Shaping a nanobody against a Brevibacterium cupin domain

An arginine on a loop near the target's N-terminus stands out at this site, with charged, polar and nonpolar nanobody side chains gathered around it. The target is a cupin domain from Brevibacterium. All structures and binding effects described here come from computation, and none has been measured.

Target sequence: MSTESTGAETSRAVGGFGGAGSGAGDTGAGSGAGDTGATGEVQLDNGIFRVTRWTIEPGGVIPMHRHEHEYVVVPMVTDTMHVRNSDGTELTAELQAGVSYTRPAGSEHEASNPDGEDAVIFVEVERL

Starting nanobody: QVKLQESGGGLVQPGESLTLSCAVSVRISSFLEFGWYRQAPGKQREMVASIAQGGQRMYLDSVKGRFTVSRDNTKNTVKLQMNSLKPEDTAIYYCNALEYPKGKYEEYWGQGTQVTVSS

A model of the two together, with the target as the first chain:
């Protein structure tokens, strides 16, 4: 008896990478940059899509969070972003302004800007 | 049926290079992402590198600067250039593909190719 991955559960959903997700918005990232160095500003939430612009200042972090929904990341700058998955895996995402990518739901990670001279800025579109 | 076939593995000395290739049985321009994963004996499979439809790339920190992932939509191939190989890079390397053909993510795996870096 074997099961195959469905569209909702892929190897990228386990220990995924990139983006901040709705969970980070719930963890207080919307309070400004003073606490973590990262700010999430919800631009729209119509119950189908939630769109958040994230800014991670140099040295800032969006703390460990789980993405409950599939999402698209739209970088606003060309830079690198560091991602640490809940299993301890550490990845570097090469962001290109205006070049989007997508992730299935279920990833759990933190996203950071540990060595940057400039803010990392991206828009995240979640499908609720 | 989407099929992924890896090639290019082998036995090399530390510091040498290999190029892995993943041939895909269908046109790949609409695929959302390709990834390279590896699994060493007794370890969990881990992501090594990925490349999105638009060319966005991601790398495991321990291979960043040494490995480069690329995709060629005209040849339906994905490649992993592996430079400055180390014994800890020894593993079976798998090609992975992500597609969204019917409102669901679909994931495909190749059979893997062995890379052995002598110590």
């Amino acid at each position: 008896m074997s099961t195959e991955s469905t569209g909702a559960e892929t190897s990228r959903a386990v220990g995924g990478f990139g983006g901040a997700g709705s969970g980070a918005g719930d963890t207080g990232a919307g309070s400004g940059a003073g606490d973590t160095g990262a700010t999430g500003e919800v631009q729209l939430d119509n119950g189908i899509f939630r769109v958040t612009r994230w800014t991670i200042e140099p040295g800032g972090v969006i703390p460990m969070h789980r993405h409950e929904h599939e999402y698209v990341v739209v970088p606003m700058v060309t830079d690198t972003m560091h991602v640490r998955n809940s299993d301890g895996t550490e990845l570097t995402a090469e962001l290109q302004a205006g070049v989007s990518y997508t992730r299935p739901a279920g990833s759990e990670h933190e996203a950071s800007n540990p060595d940057g001279e400039d803010a990392v800025i991206f828009v995240e579109v979640e499908r609720l | 049926q989407v099929k992924l076939q890896e090639s290019g593995g082998g036995l090399v000395q530390p510091g040498e290079s290999l190029t892995l290739s993943c041939a895909v049985s269908v046109r790949i321009s609409s695929f959302l992402e390709f990834g390279w994963y590896r699994q060493a004996p007794g370890k969990q499979r881990e992501m090594v590198a990925s490349i999105a439809q638009g060319g966005q790339r991601m790398y495991l920190d321990s291979v960043k600067g040494r490995f480069t992932v690329s995709r060629d939509n005209t040849k339906n191939t994905v490649k992993l250039q592996m430079n400055s190989l180390k014994p800890e890079d020894t593993a079976i390397y798998y090609c992975n593909a992500l597609e969204y053909p019917k409102g669901k993510y679909e994931e495909y795996w190749g059979q893997g190719t062995q890379v052995t870096v002598s110590s």

Numbering runs sequentially along each chain, without an antibody scheme. That arginine, the target's Arg12, initially meets the binder's Glu33, Asn96, Leu98 and Glu107. Nearby, binder residues 57, 59 and 61 pair backbone to backbone with the target strand running from Glu90 to Glu94. Each candidate carries one mutation on the running best, initially the starting nanobody.

What does E33Y do in CDR1? It is predicted to be neutral. The binder's Glu33 forms salt bridges with the target's Arg12 and Arg103, whereas tyrosine rests against Phe17 and hydrogen-bonds to the Thr102 backbone. These gains may offset the lost charge pairs and a few lost contacts elsewhere. Glu33 stays.

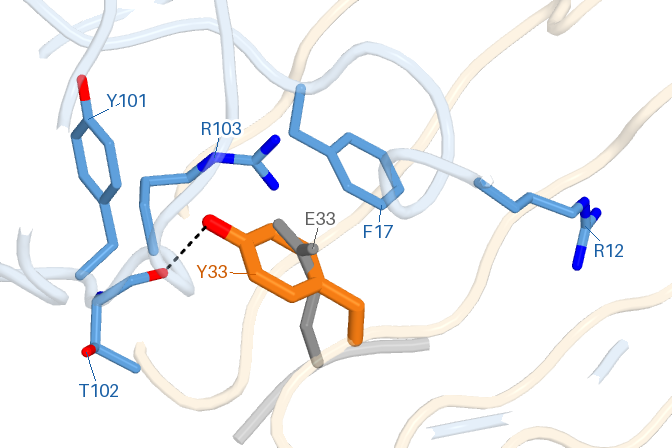
E33Y near target Arg12, Phe17, Thr102 and Arg103, with the old side chain gray, the new one orange and target residues blue. The close-ups each come from a single predicted structure, whose polar contacts are dashed; the text follows the consensus of the predictions, so the two can differ.

How does Y59L fare in CDR2? It ranks about the same and is set aside. Leucine gives up tyrosine's contact with the target's Glu94 but keeps the backbone hydrogen bond to Thr92, which may matter more than the ring.

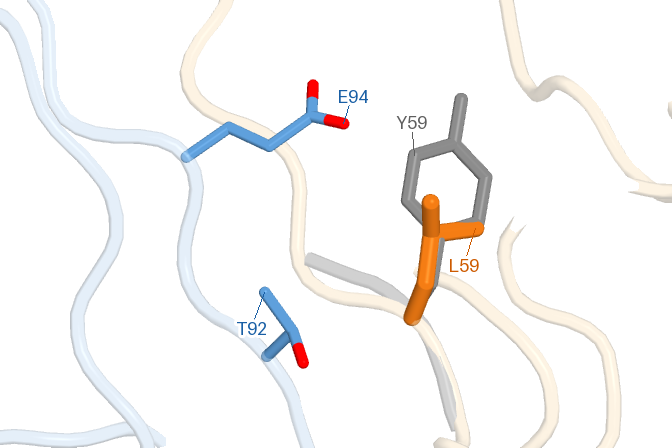
Y59L beside target Thr92 and Glu94.

What about K104T in CDR3? Predicted binding is essentially unchanged, so lysine remains. Neither side chain touches the target consistently. As in both earlier candidates, the binder's Tyr105 loses its contact with target Glu70 and its hydrogen bond to Thr102, suggesting that these are easily disturbed.

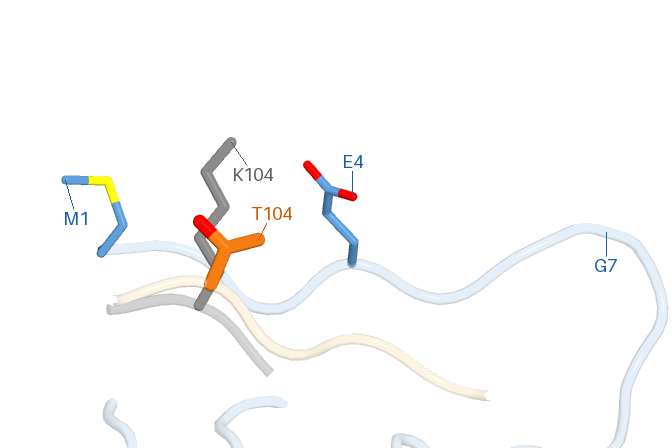
K104T with target Met1, Glu4 and Gly7.

What happens with Y105L, next along CDR3? The mutation is predicted to weaken binding and is dropped. Tyrosine spans the target's Glu70, Thr102 and Pro104, but leucine reaches only Pro104. The nanobody shifts, and its Asn96 and Glu107 lose polar links to Arg12. A broad ring here probably helps to seat the loop.

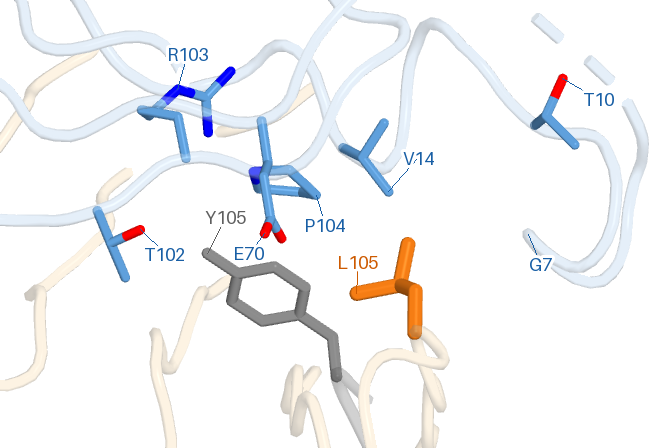
Y105L with target residues including Glu70, Thr102 and Pro104.

How does Q56I in CDR2 compare? It is predicted to strengthen binding and becomes the running best. Glutamine hydrogen-bonds to the backbone of the target's Gln96 and touches Val99 and Tyr101. Isoleucine forfeits that bond but lies against Glu94, Leu95, Gln96, Val99 and Tyr101. Covering this largely nonpolar patch seems to be worth more than the hydrogen bond.

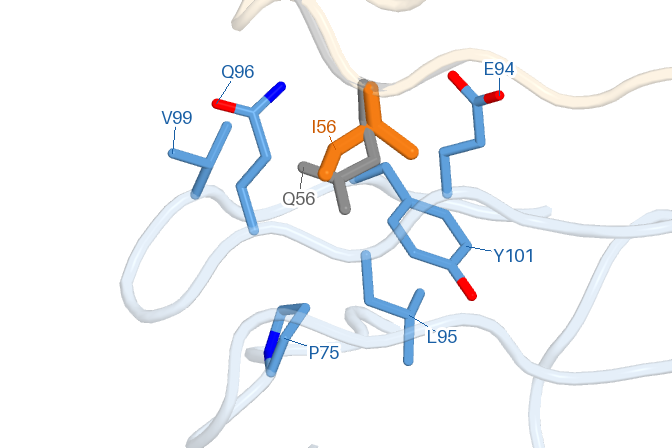
Q56I among target Glu94, Leu95, Gln96, Val99 and Tyr101.

What follows from I56L at the same position? This candidate ranks lower, so isoleucine stays. Leucine retains the target's Glu94, Leu95 and Tyr101 but loses Gln96 and Val99. The two side chains are isomers, which points to shape: isoleucine branches closer to the backbone and apparently fits better.

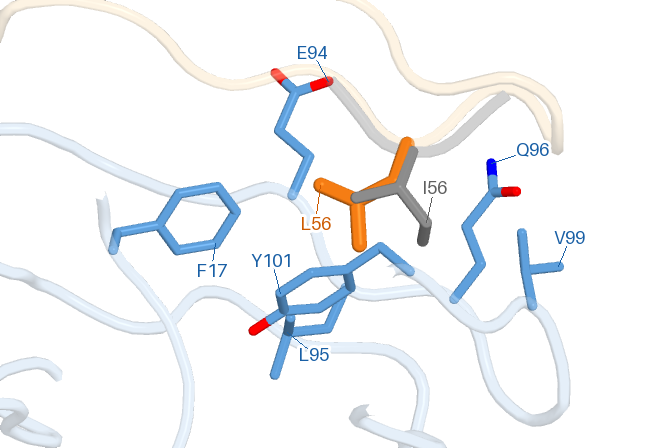
I56L among target Glu94, Leu95, Gln96, Val99 and Tyr101.

And G55H, one residue earlier? It is predicted to be deleterious and is discarded. Glycine only grazes the target's Gln96 and Val99, and histidine grazes Gln96 alone. The contacts explain little, though glycine may allow a CDR2 backbone shape that histidine finds awkward.

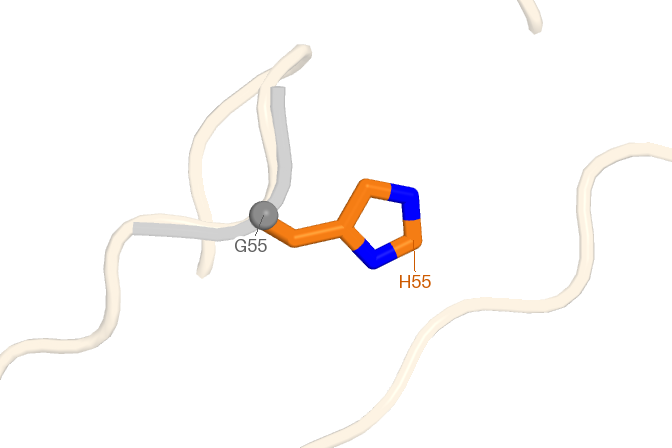
G55H, with no target residue close enough to be drawn.

What is the effect of the binder mutation N96Q in CDR3? It is predicted to be neutral and is not kept. Asparagine hydrogen-bonds to the target's Arg12, while the longer glutamine finds no stable partner. The nanobody shifts and its Glu33 also loses its salt bridge to Arg12, hinting that this arginine contributes less than its many neighbors suggest.

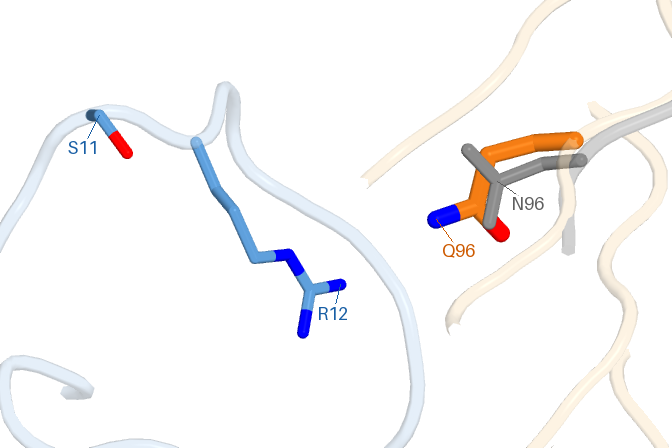
N96Q near target Ser11 and Arg12.

Where does E107D, late in CDR3, rank? It comes out about level, and glutamate stays. Glutamate touches the target's Thr10, hydrogen-bonds to Ser11 and pairs with Arg12, whereas the shorter aspartate merely brushes Arg12. Contacts with this possibly mobile loop appear to count for little.

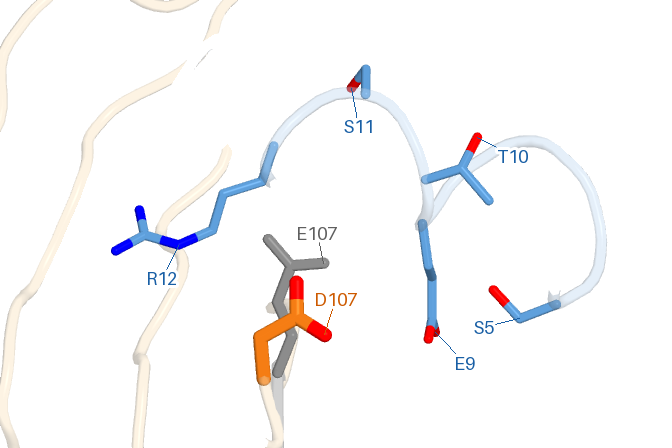
E107D near the target's N-terminal region, including Thr10, Ser11 and Arg12.

What does I56W do in CDR2? It is predicted to weaken binding sharply and is rejected. Tryptophan keeps the target's Leu95 and Tyr101 and reaches Phe17, Ala93 and Arg103, but leaves Glu94, Gln96 and Val99. The bulky ring probably cannot settle where isoleucine does, and its new partners do not compensate.

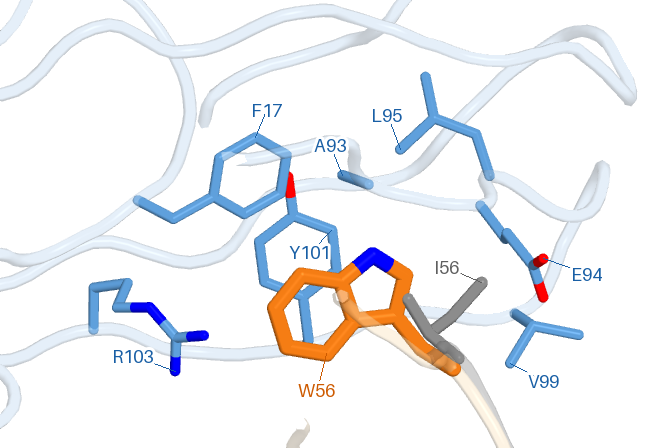
I56W with target residues including Phe17, Ala93, Leu95, Tyr101 and Arg103.

How about R57K next door? The ranking hardly moves, so arginine remains. In the running best, this position holds the target's Glu94 through a backbone hydrogen bond, which lysine preserves along with the positive charge.

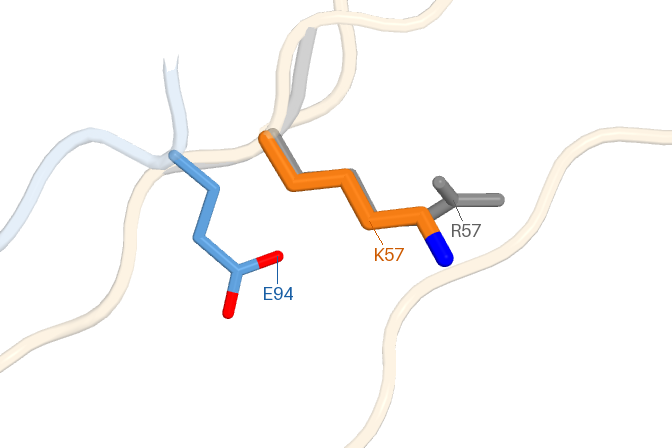
R57K beside target Glu94.

What comes of L32W in CDR1? It ranks lower and is left behind. Both side chains touch the target's Thr102, so the larger ring gains no new partner. The nanobody shifts, and its Glu33 and Asn96 lose Arg12. Since N96Q sheds those links with no predicted cost, accommodating the extra bulk is the likelier problem.

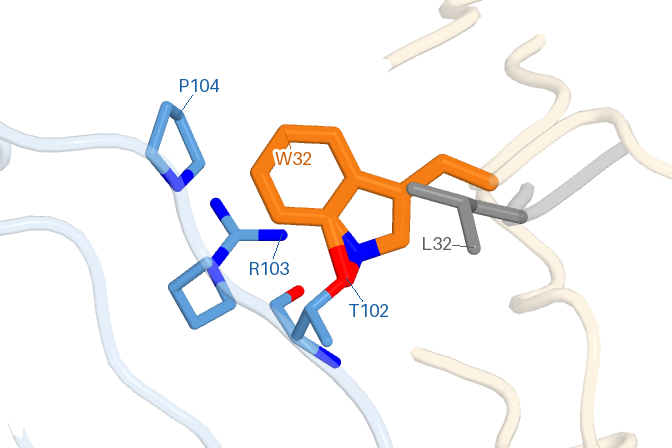
L32W near target Thr102, Arg103 and Pro104.

How does the binder respond to N96Y? Predicted binding stays about the same, and asparagine is retained. Tyrosine loses the hydrogen bond to the target's Arg12 and makes no lasting contact. As the nanobody shifts, its Glu33 and Leu98 also leave Arg12, while its Tyr105 gains a hydrogen bond to target Glu70. Again, Arg12 looks dispensable.

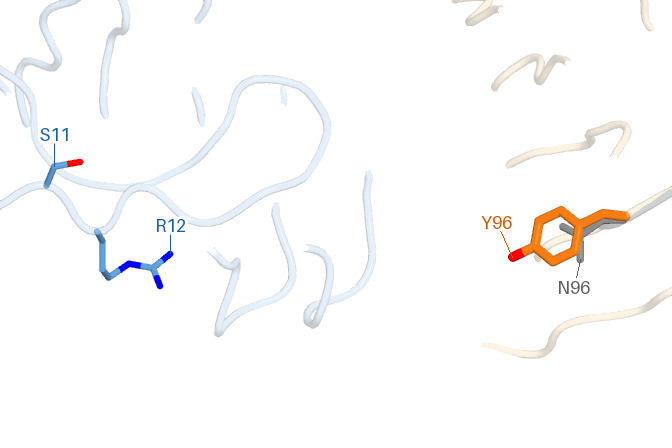
N96Y near target Ser11 and Arg12.

What does F34L change in CDR1? It is predicted to be neutral and is not adopted. Phenylalanine and leucine both sit at the fringe of the target's Arg12, with little to gain or lose. The binder's Ile56 picks up target Phe17 without lifting the ranking.

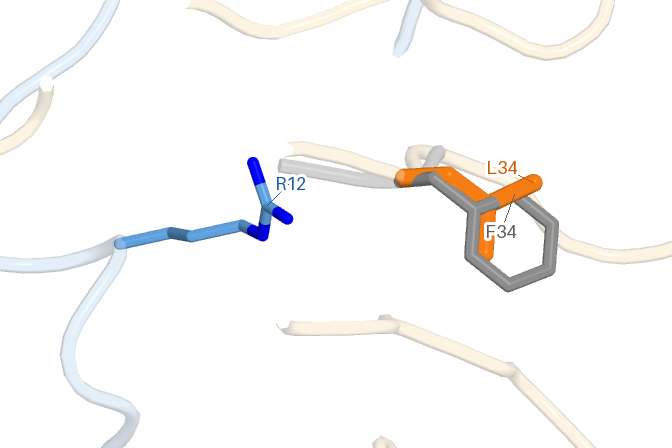
F34L near target Arg12.

What about E107T in CDR3? It ranks alongside the running best, which stands. Threonine trades glutamate's hydrogen bonds to target Ser11 and salt bridge to Arg12 for glancing contacts with Ala8, Glu9 and Arg12. The nanobody shifts, and its Tyr105 again bonds to target Glu70. Even the negative charge seems optional here.

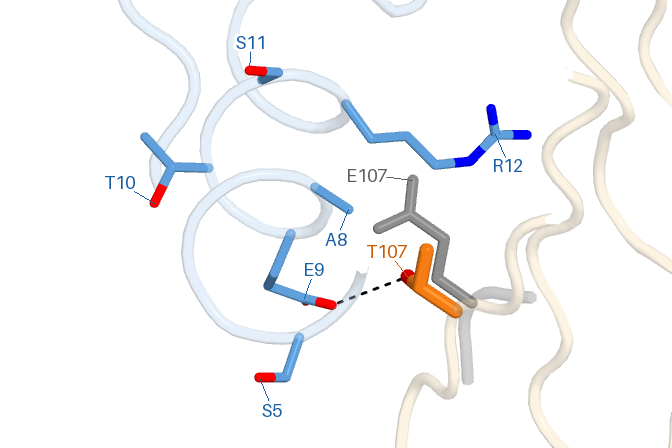
E107T near target Ala8, Glu9, Thr10, Ser11 and Arg12.

How does Y100R fare in CDR3? It is predicted to be beneficial and joins Q56I in the running best. Tyrosine touches and hydrogen-bonds to the target's Glu70, whereas arginine forms a salt bridge with it. That attraction apparently outweighs the nearby positive charge of target Arg127. The binder's Tyr105 also moves its hydrogen bond from Thr102 to Glu70.

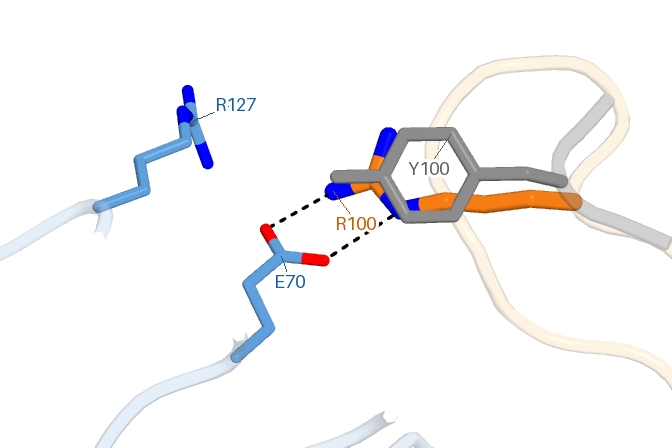
Y100R with target Glu70 and Arg127.

What does Y105W do on this background? It is predicted to strengthen binding and is carried forward. Tyrosine here hydrogen-bonds to the target's Glu70 and lies against Glu70 and Pro104. Tryptophan keeps all of this and extends over Thr102 and Arg103, although the binder's Glu107 loses a hydrogen bond to target Ser11. Together with the leucine result, this suggests a surface that rewards a wide aromatic side chain able to donate a hydrogen bond.

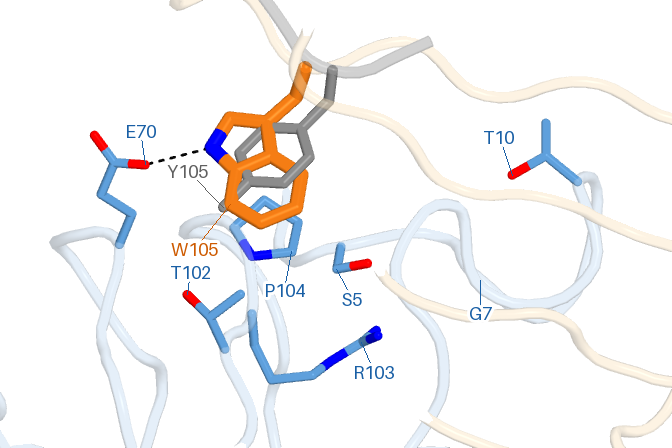
Y105W with target residues including Glu70, Thr102, Arg103 and Pro104.

The best design overall is Q56I/Y100R/Y105W. It ranks far higher than the starting nanobody, and its interface is predicted with confidence.

Final nanobody: QVKLQESGGGLVQPGESLTLSCAVSVRISSFLEFGWYRQAPGKQREMVASIAQGGIRMYLDSVKGRFTVSRDNTKNTVKLQMNSLKPEDTAIYYCNALERPKGKWEEYWGQGTQVTVSS

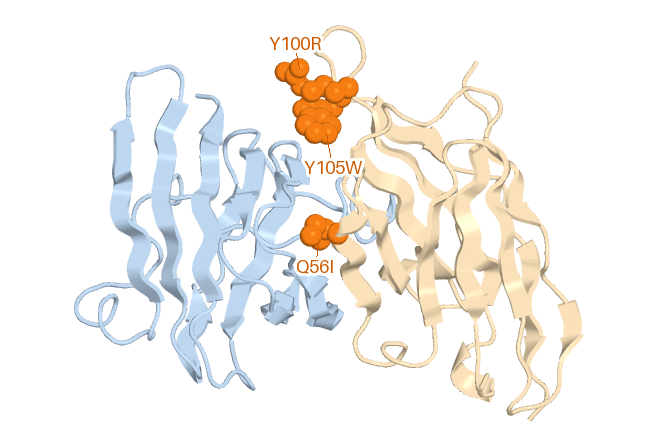
The final complex, with the target pale blue, the binder pale orange and the side chains that differ from the start as orange spheres.

For this target, the predictions favor a binder that pairs with the Glu90 to Glu94 strand and covers the surfaces nearby. Binder positions 57, 59 and 61 supply the backbone bonds, while Met58 and Asp61 add side-chain contacts whose importance is untested. Position 56 does best with isoleucine against target Leu95, Gln96, Val99 and Tyr101. Position 100 favors arginine facing target Glu70, and position 105 favors tryptophan reaching from Glu70 across Thr102 to Pro104.

The predictions argue against leucine or especially tryptophan at binder position 56, leucine at 105, histidine in place of Gly55, and tryptophan in place of Leu32. They give little reason to pursue the target's Arg12, since the binder can give up its bonds to that prominent residue with little predicted cost.